The target is B9 domain-containing protein 2.

Target sequence: MAEVHVIGQILDAEEFSDTSLFCKWLMKVGGGWKVVEGEISGQTQTDTSSLSKTYFCHPIDVHLSTKTIQNWPKIHLEVWHLDNYDRQEIRGYGTTFIPSTPGSHLVKCLIWKPQGSTKDEIMQKFLGGGIQLKSLSTLDNPLDLMKLHTVSMGIVNLRLNIILRHFDKFGITC

Starting minibinder: DLLLRRLRFMLEQLAQVKQFELNGEAVEKLMQSAREIIRDAERGASAEEIRRKLDELFERSQKLQEEYFQIAAAINLVREAL

A model of the two together, with the target as the first chain:
């Protein structure tokens, strides 16, 4: 069994127009992968500072095992705004693959929000089943998906340290 | 300058997808198209010319967008700079 250790942080958010942001995250693992140890989901604290960046500094520490190099893990992100009345409003969605090479990586995850009538369908799928890119891809029709407007909301930065073990079976040198 | 930065980010997203997609040749063709757009932007091509090639890239990538929506999001990020 090959093993992947993902050790790092959800660092910060930049280029958002709002403050008082927090981030929800979910690591999606596919067939052939198992979670050996660690939390695969969570929520950051809210940074209420008025700085140009929002700082989360939220730890990620996950140990995975796998029989395959397919279905590589992803992290799905939601960025939320917390107003002065403790009401939460979604600011956007993002997804990124876990880096596949050993070492320290700065990962920039684009956060976006859908526009128009398709927006309501996407929001329902995200709320009902968590963050799922495949749910977005199952919107009615590929032509309708091509017409999907998204608006860029900002970037979430992650620092992820990747340790690979026993991947030589797949011809990968670690 | 914003346009070039976003175009390079788009290329990085395609390169990331290539690491995981079984049909890496299909992704490489999209990356080649992205590199052409970057070269055109560096030469000062018009926004209209860049948009046309970007729309073609969006259309050619729609099958991959079903699994890797970050492709669509990255292309839209570039569109916002035009």

Every structure and outcome described here is a computed prediction, and none comes from a measurement.

## Variant 1: K63E

Q: What does K63E, a charge reversal in helix 3 of the binder, do to the starting design?

A: Predicted binding is improved, and K63E is carried forward. Neither side chain holds a steady target contact, so the effect is probably indirect. Nearby, binder E66 gains a salt bridge with target K74, which may outweigh the packing lost at target M146, F97 and T150.

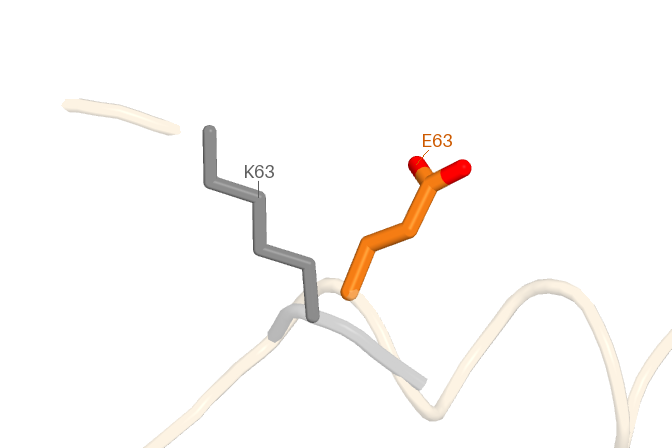
K63E, with the old side chain gray and the new one orange; target residues, blue in close-ups, are too distant to appear here. These views use one predicted model apiece and draw its polar contacts as dashes; only those that persist from model to model count as bonds in the text.

## Variant 2: L22D

Q: How does L22D, in a binder loop, compare with the best design so far?

A: It scores far below, and L22 stays. The leucine only grazes target Q70, yet with aspartate the binder cannot be placed reliably. So light a contact does not explain the loss; the charge may disturb the loop.

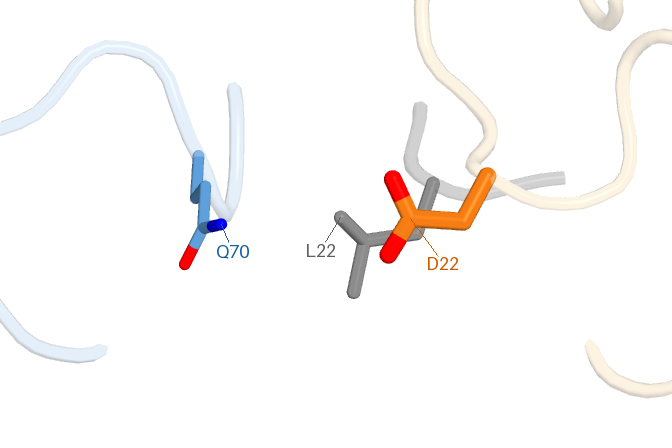
L22D beside target Q70.

## Variant 3: F69P

Q: What follows when F69P puts proline into binder helix 4?

A: A large predicted loss follows, so F69 is kept. Its ring lies against target W112, L136 and L148, whereas the variant has no dependable binding arrangement. Proline removes the ring and lacks a backbone NH, so both packing and the helix probably suffer.

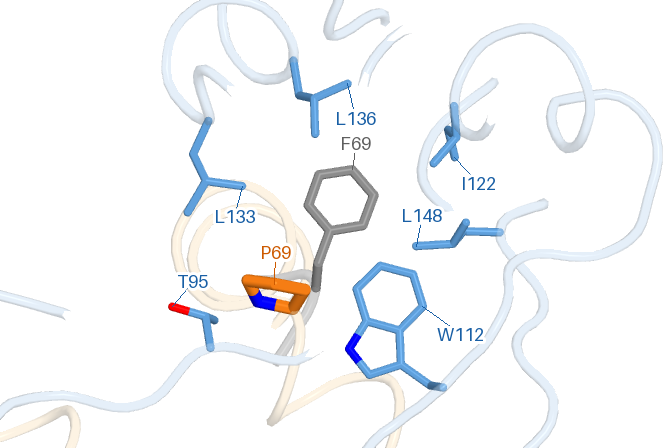
F69P laid onto the earlier design's pose, among target residues including W112, L136 and L148.

## Variant 4: F58N

Q: F58N trades an aromatic ring in binder helix 3 for a small amide. How does it rank?

A: It ranks worse and is dropped. F58 brushes target L148, while asparagine finds no lasting partner. Binder Q70 and A73 gain contacts, but binder E80 loses its hydrogen bonds to target S152, suggesting that helix 4 settles less favorably.

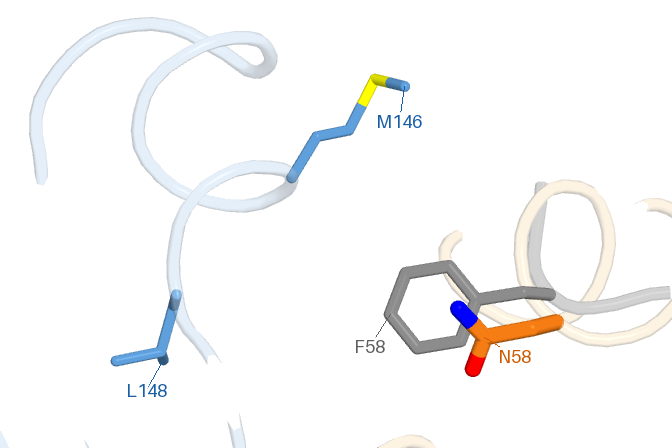
F58N with target M146 and L148.

## Variant 5: L77T

Q: What is the effect of L77T in binder helix 4?

A: Predicted affinity is lower, and the mutation is not kept. Leucine rests against target L110, while the shorter, more polar threonine hardly reaches target L110 and S152. Contacts gained elsewhere, with target M146, G94 and T95, apparently do not repay the lost packing.

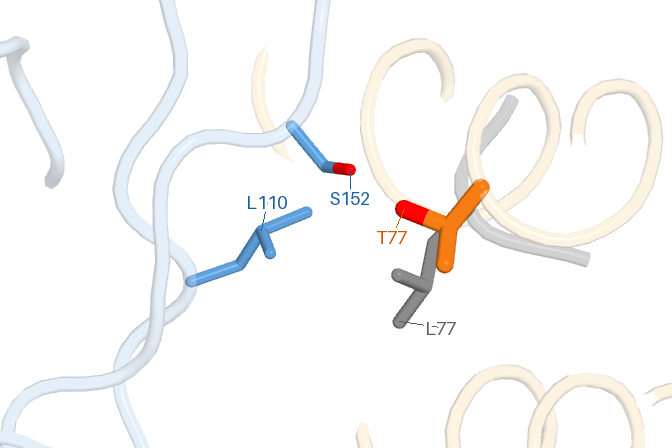
L77T with target L110 and S152.

## Variant 6: E80Q

Q: E80Q removes a charge from binder helix 4 with little change in size. What happens?

A: The variant ranks far worse, so E80 remains. Glutamate sits against target S152 and hydrogen bonds to its side chain and backbone; with glutamine, the binder's placement becomes uncertain. A carboxylate accepts hydrogen bonds through both oxygens, and replacing one with a donor NH2 may spoil that match.

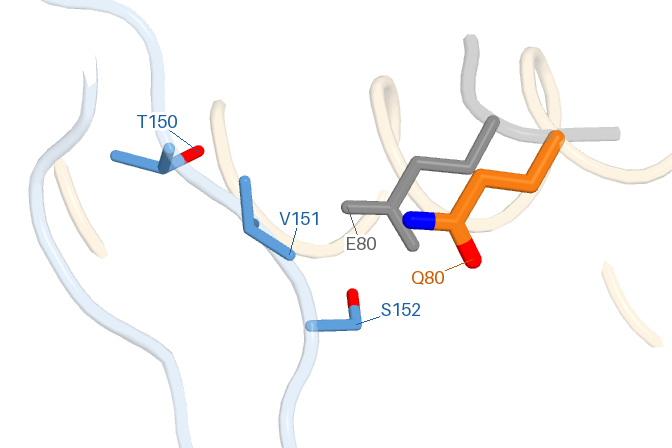
E80Q with target T150, V151 and S152.

## Variant 7: Q65E

Q: How does the design respond to Q65E, which adds a negative charge to binder helix 4?

A: Predicted binding is greatly reduced, and Q65 is retained. The glutamine has no persistent target contact, and the variant yields no trustworthy model of the complex, so the contacts leave this result unexplained.

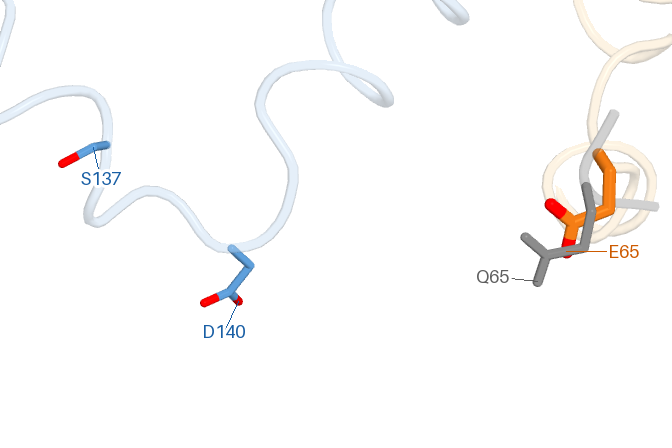
Q65E with target S137 and D140.

## Variant 8: F20L

Q: Where does F20L, a smaller hydrophobic side chain in a binder loop, leave the design?

A: It scores far above the best design so far, and F20L joins K63E. Phenylalanine contacts target W72 and S100; leucine keeps W72 and meets target F97 instead of S100. Binder Q16 and Y68 gain hydrogen bonds to the backbones of target F97 and M146, respectively, and binder F69 reaches target F126. Leucine may fit between the aromatic residues more easily than a rigid ring, letting the surrounding helices settle closer.

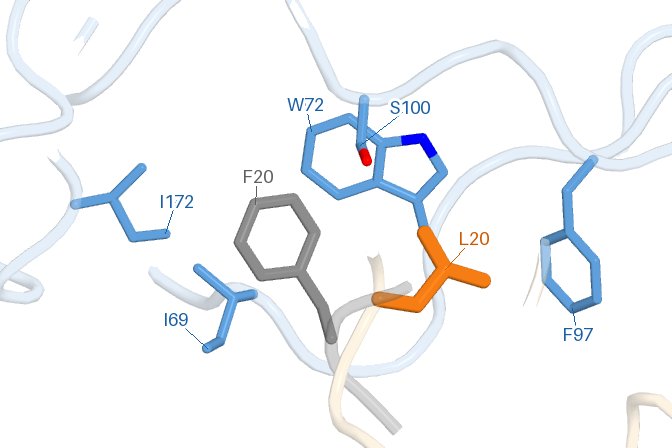
F20L among target I69, W72, F97, S100 and I172.

## Variant 9: F9L

Q: What does the same substitution do in binder helix 1, as F9L?

A: Predicted binding is essentially unchanged, and F9 stays. Both side chains lie against target K108 and L110, suggesting that this patch needs nonpolar bulk more than a ring. Elsewhere, contacts gained at target L110 and T96 accompany losses at target F97 and L148.

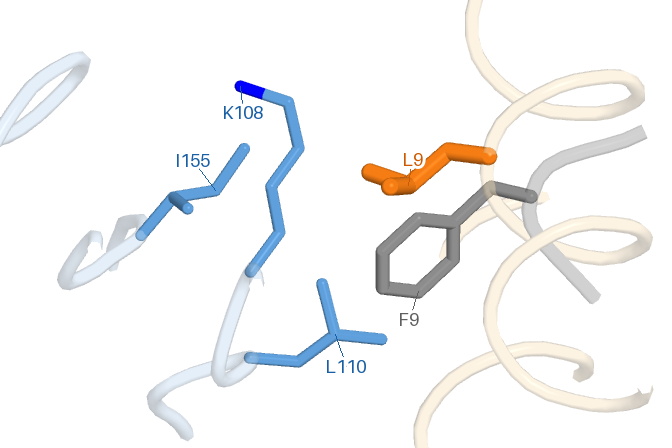
F9L with target K108, L110 and I155.

## Variant 10: F69H

Q: F69H places a smaller, polar ring in binder helix 4. How does it fare?

A: Predicted affinity is much lower, and the variant is discarded. In the best design so far, F69 nestles among target W112, I122, K125, F126 and L148. Histidine gives no reliable bound arrangement, plausibly because its nitrogens are costly to bury in such largely nonpolar surroundings.

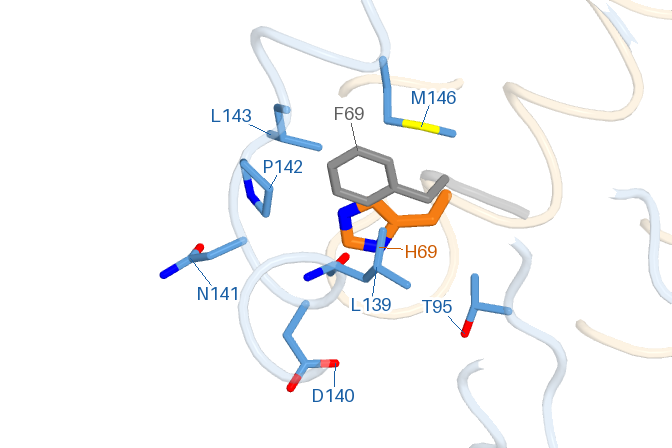
F69H with target residues including T95, L139, P142 and M146.

## Variant 11: Q62V

Q: What comes of making binder helix 3 more hydrophobic with Q62V?

A: The variant ranks about the same and is not adopted. Glutamine skims target L133 and K147, whereas valine settles against target M146. Binder F58 loses its packing with target K147 and L148, and binder Y68 moves its hydrogen bond from the backbone of target M146 to that of L145. These changes seem to cancel.

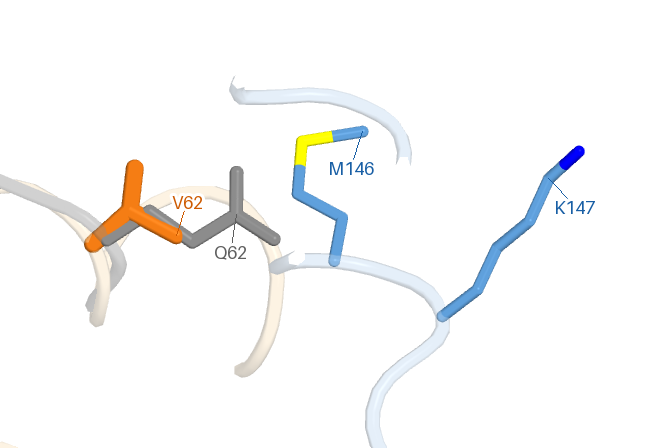
Q62V with target M146 and K147.

## Variant 12: L77Y

Q: How does L77Y, which brings a large aromatic side chain to binder helix 4, compare?

A: It gives a predicted gain and is carried forward with K63E and F20L. Tyrosine preserves leucine's contact with target L110, adds packing against target S152 and hydrogen bonds to target E15, although binder F58 loses contact with target L148. Together with the threonine result, this suggests that reach matters: the ring covers nonpolar surface while delivering its hydroxyl to a polar partner.

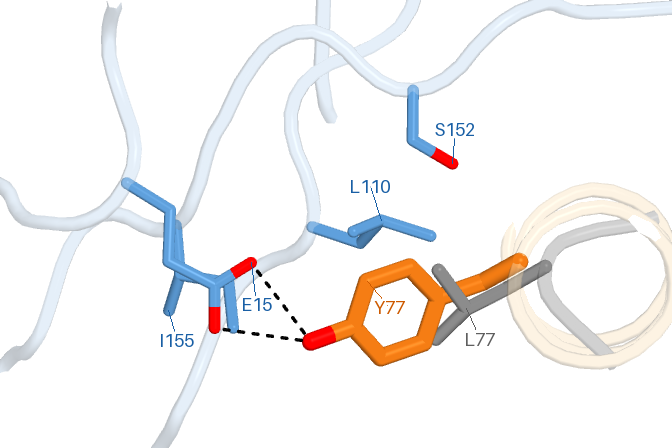
L77Y with target E15, L110, S152 and I155.

## Variant 13: V17A

Q: What happens when V17A trims a side chain in binder helix 1?

A: The variant scores about level with the best design so far, which keeps V17. Valine leans on target F97, and alanine scarcely reaches it. Neighboring binder Q16 exchanges its hydrogen bonds to target T96 and F97 for contacts with target V107 and K108, which may compensate.

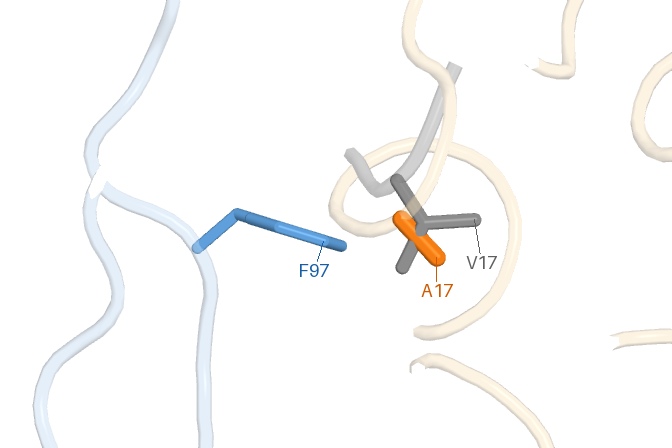
V17A beside target F97.

## Variant 14: Q16Y

Q: Q16Y replaces an amide with a phenol ring in binder helix 1. What is the outcome?

A: Predicted binding is reduced, so Q16 remains. Both residues contact target F97 and hydrogen bond to its backbone. Tyrosine adds packing with target P99 and V107 but gives up the hydrogen bond to target T96. The slimmer glutamine may suit this strand better, even though it touches fewer residues.

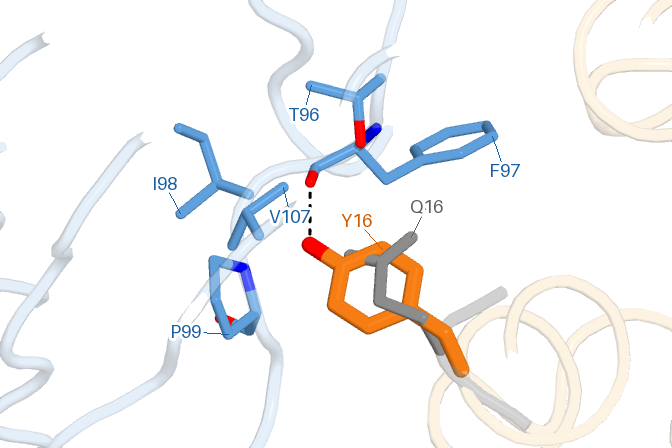
Q16Y with target T96, F97, I98, P99 and V107.

## Variant 15: F69P

Q: How does F69P in binder helix 4 rank now that F20L and L77Y are present?

A: It ranks far worse and is again rejected. Phenylalanine engages target W112 and L148, while proline holds no stable contact and the binder shifts. Binder R6 gains a salt bridge with target E15, but binder Q13, Q16 and Y68 lose hydrogen bonds. This supports the inference that F69 anchors the wider interface.

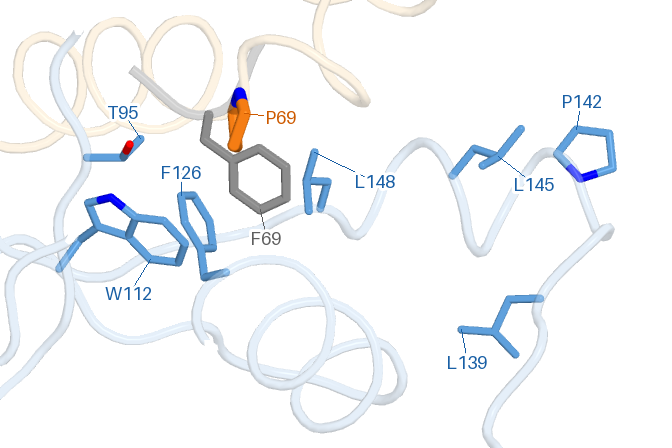
F69P with target residues including W112, F126, L145 and L148.

## Variant 16: F9H

Q: What does F9H, a more polar ring in binder helix 1, do?

A: The result is a predicted loss, and F9 is kept. Phenylalanine touches target K108, L110 and I155, while histidine retains only K108. Binder E66 gains a salt bridge with target K74, and binder Q70 loses packing with target T96. Since leucine is tolerated at position 9, histidine's polarity is the likelier problem than its size.

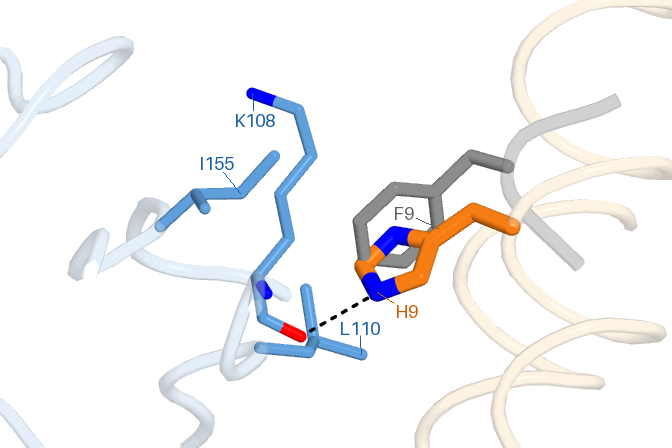
F9H with target K108, L110 and I155.

## Variant 17: Q65D

Q: How does Q65D, a short acidic side chain in binder helix 4, affect the design?

A: Predicted affinity is about the same, and Q65 stays. Neither residue keeps a steady hold on the target. Negative charge alone therefore seems unable to explain the large loss with Q65E; side-chain length or the mutations adopted since then could account for the difference.

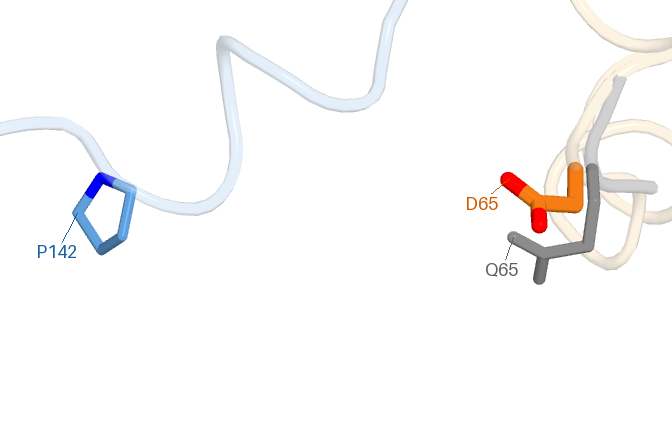
Q65D near target P142.

## What this target wants from a binder

The best design overall carries F20L, K63E and L77Y. It ranks far better than the starting design, and its interface is predicted with confidence.

Final sequence: DLLLRRLRFMLEQLAQVKQLELNGEAVEKLMQSAREIIRDAERGASAEEIRRKLDELFERSQELQEEYFQIAAAINYVREAL

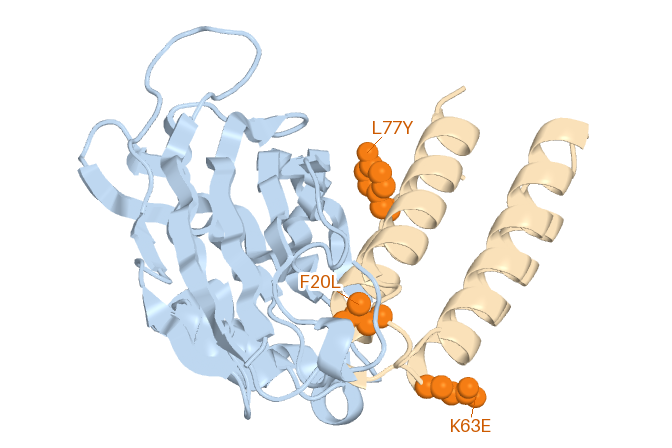
The whole final complex, with the target pale blue, the binder pale orange and the side chains that differ from the start as orange spheres.

The predictions favor hydrophobic side chains at several separate patches. Binder position 69 does best with phenylalanine against target W112 and L148. At binder position 20, leucine is strongly preferred to phenylalanine and ends up among target I69, W72 and I172. Binder position 9 accepts either phenylalanine or leucine over target K108 and L110.

Around these patches, the predictions favor polar groups that reach specific partners: binder Q16 with target T96 and the F97 backbone, binder Y77 with target E15 while its ring covers L110, and binder E80 with target S152. Glutamate is also favored at binder position 63, apparently indirectly, while V17A, Q62V and Q65D make little difference.

The binder mutations to avoid most, for their large predicted losses, are proline or histidine at 69, glutamine at 80, aspartate at 22 and, at least in the design where it is tried, glutamate at 65. The predictions also disfavor histidine at 9, tyrosine at 16, asparagine at 58 and threonine at 77.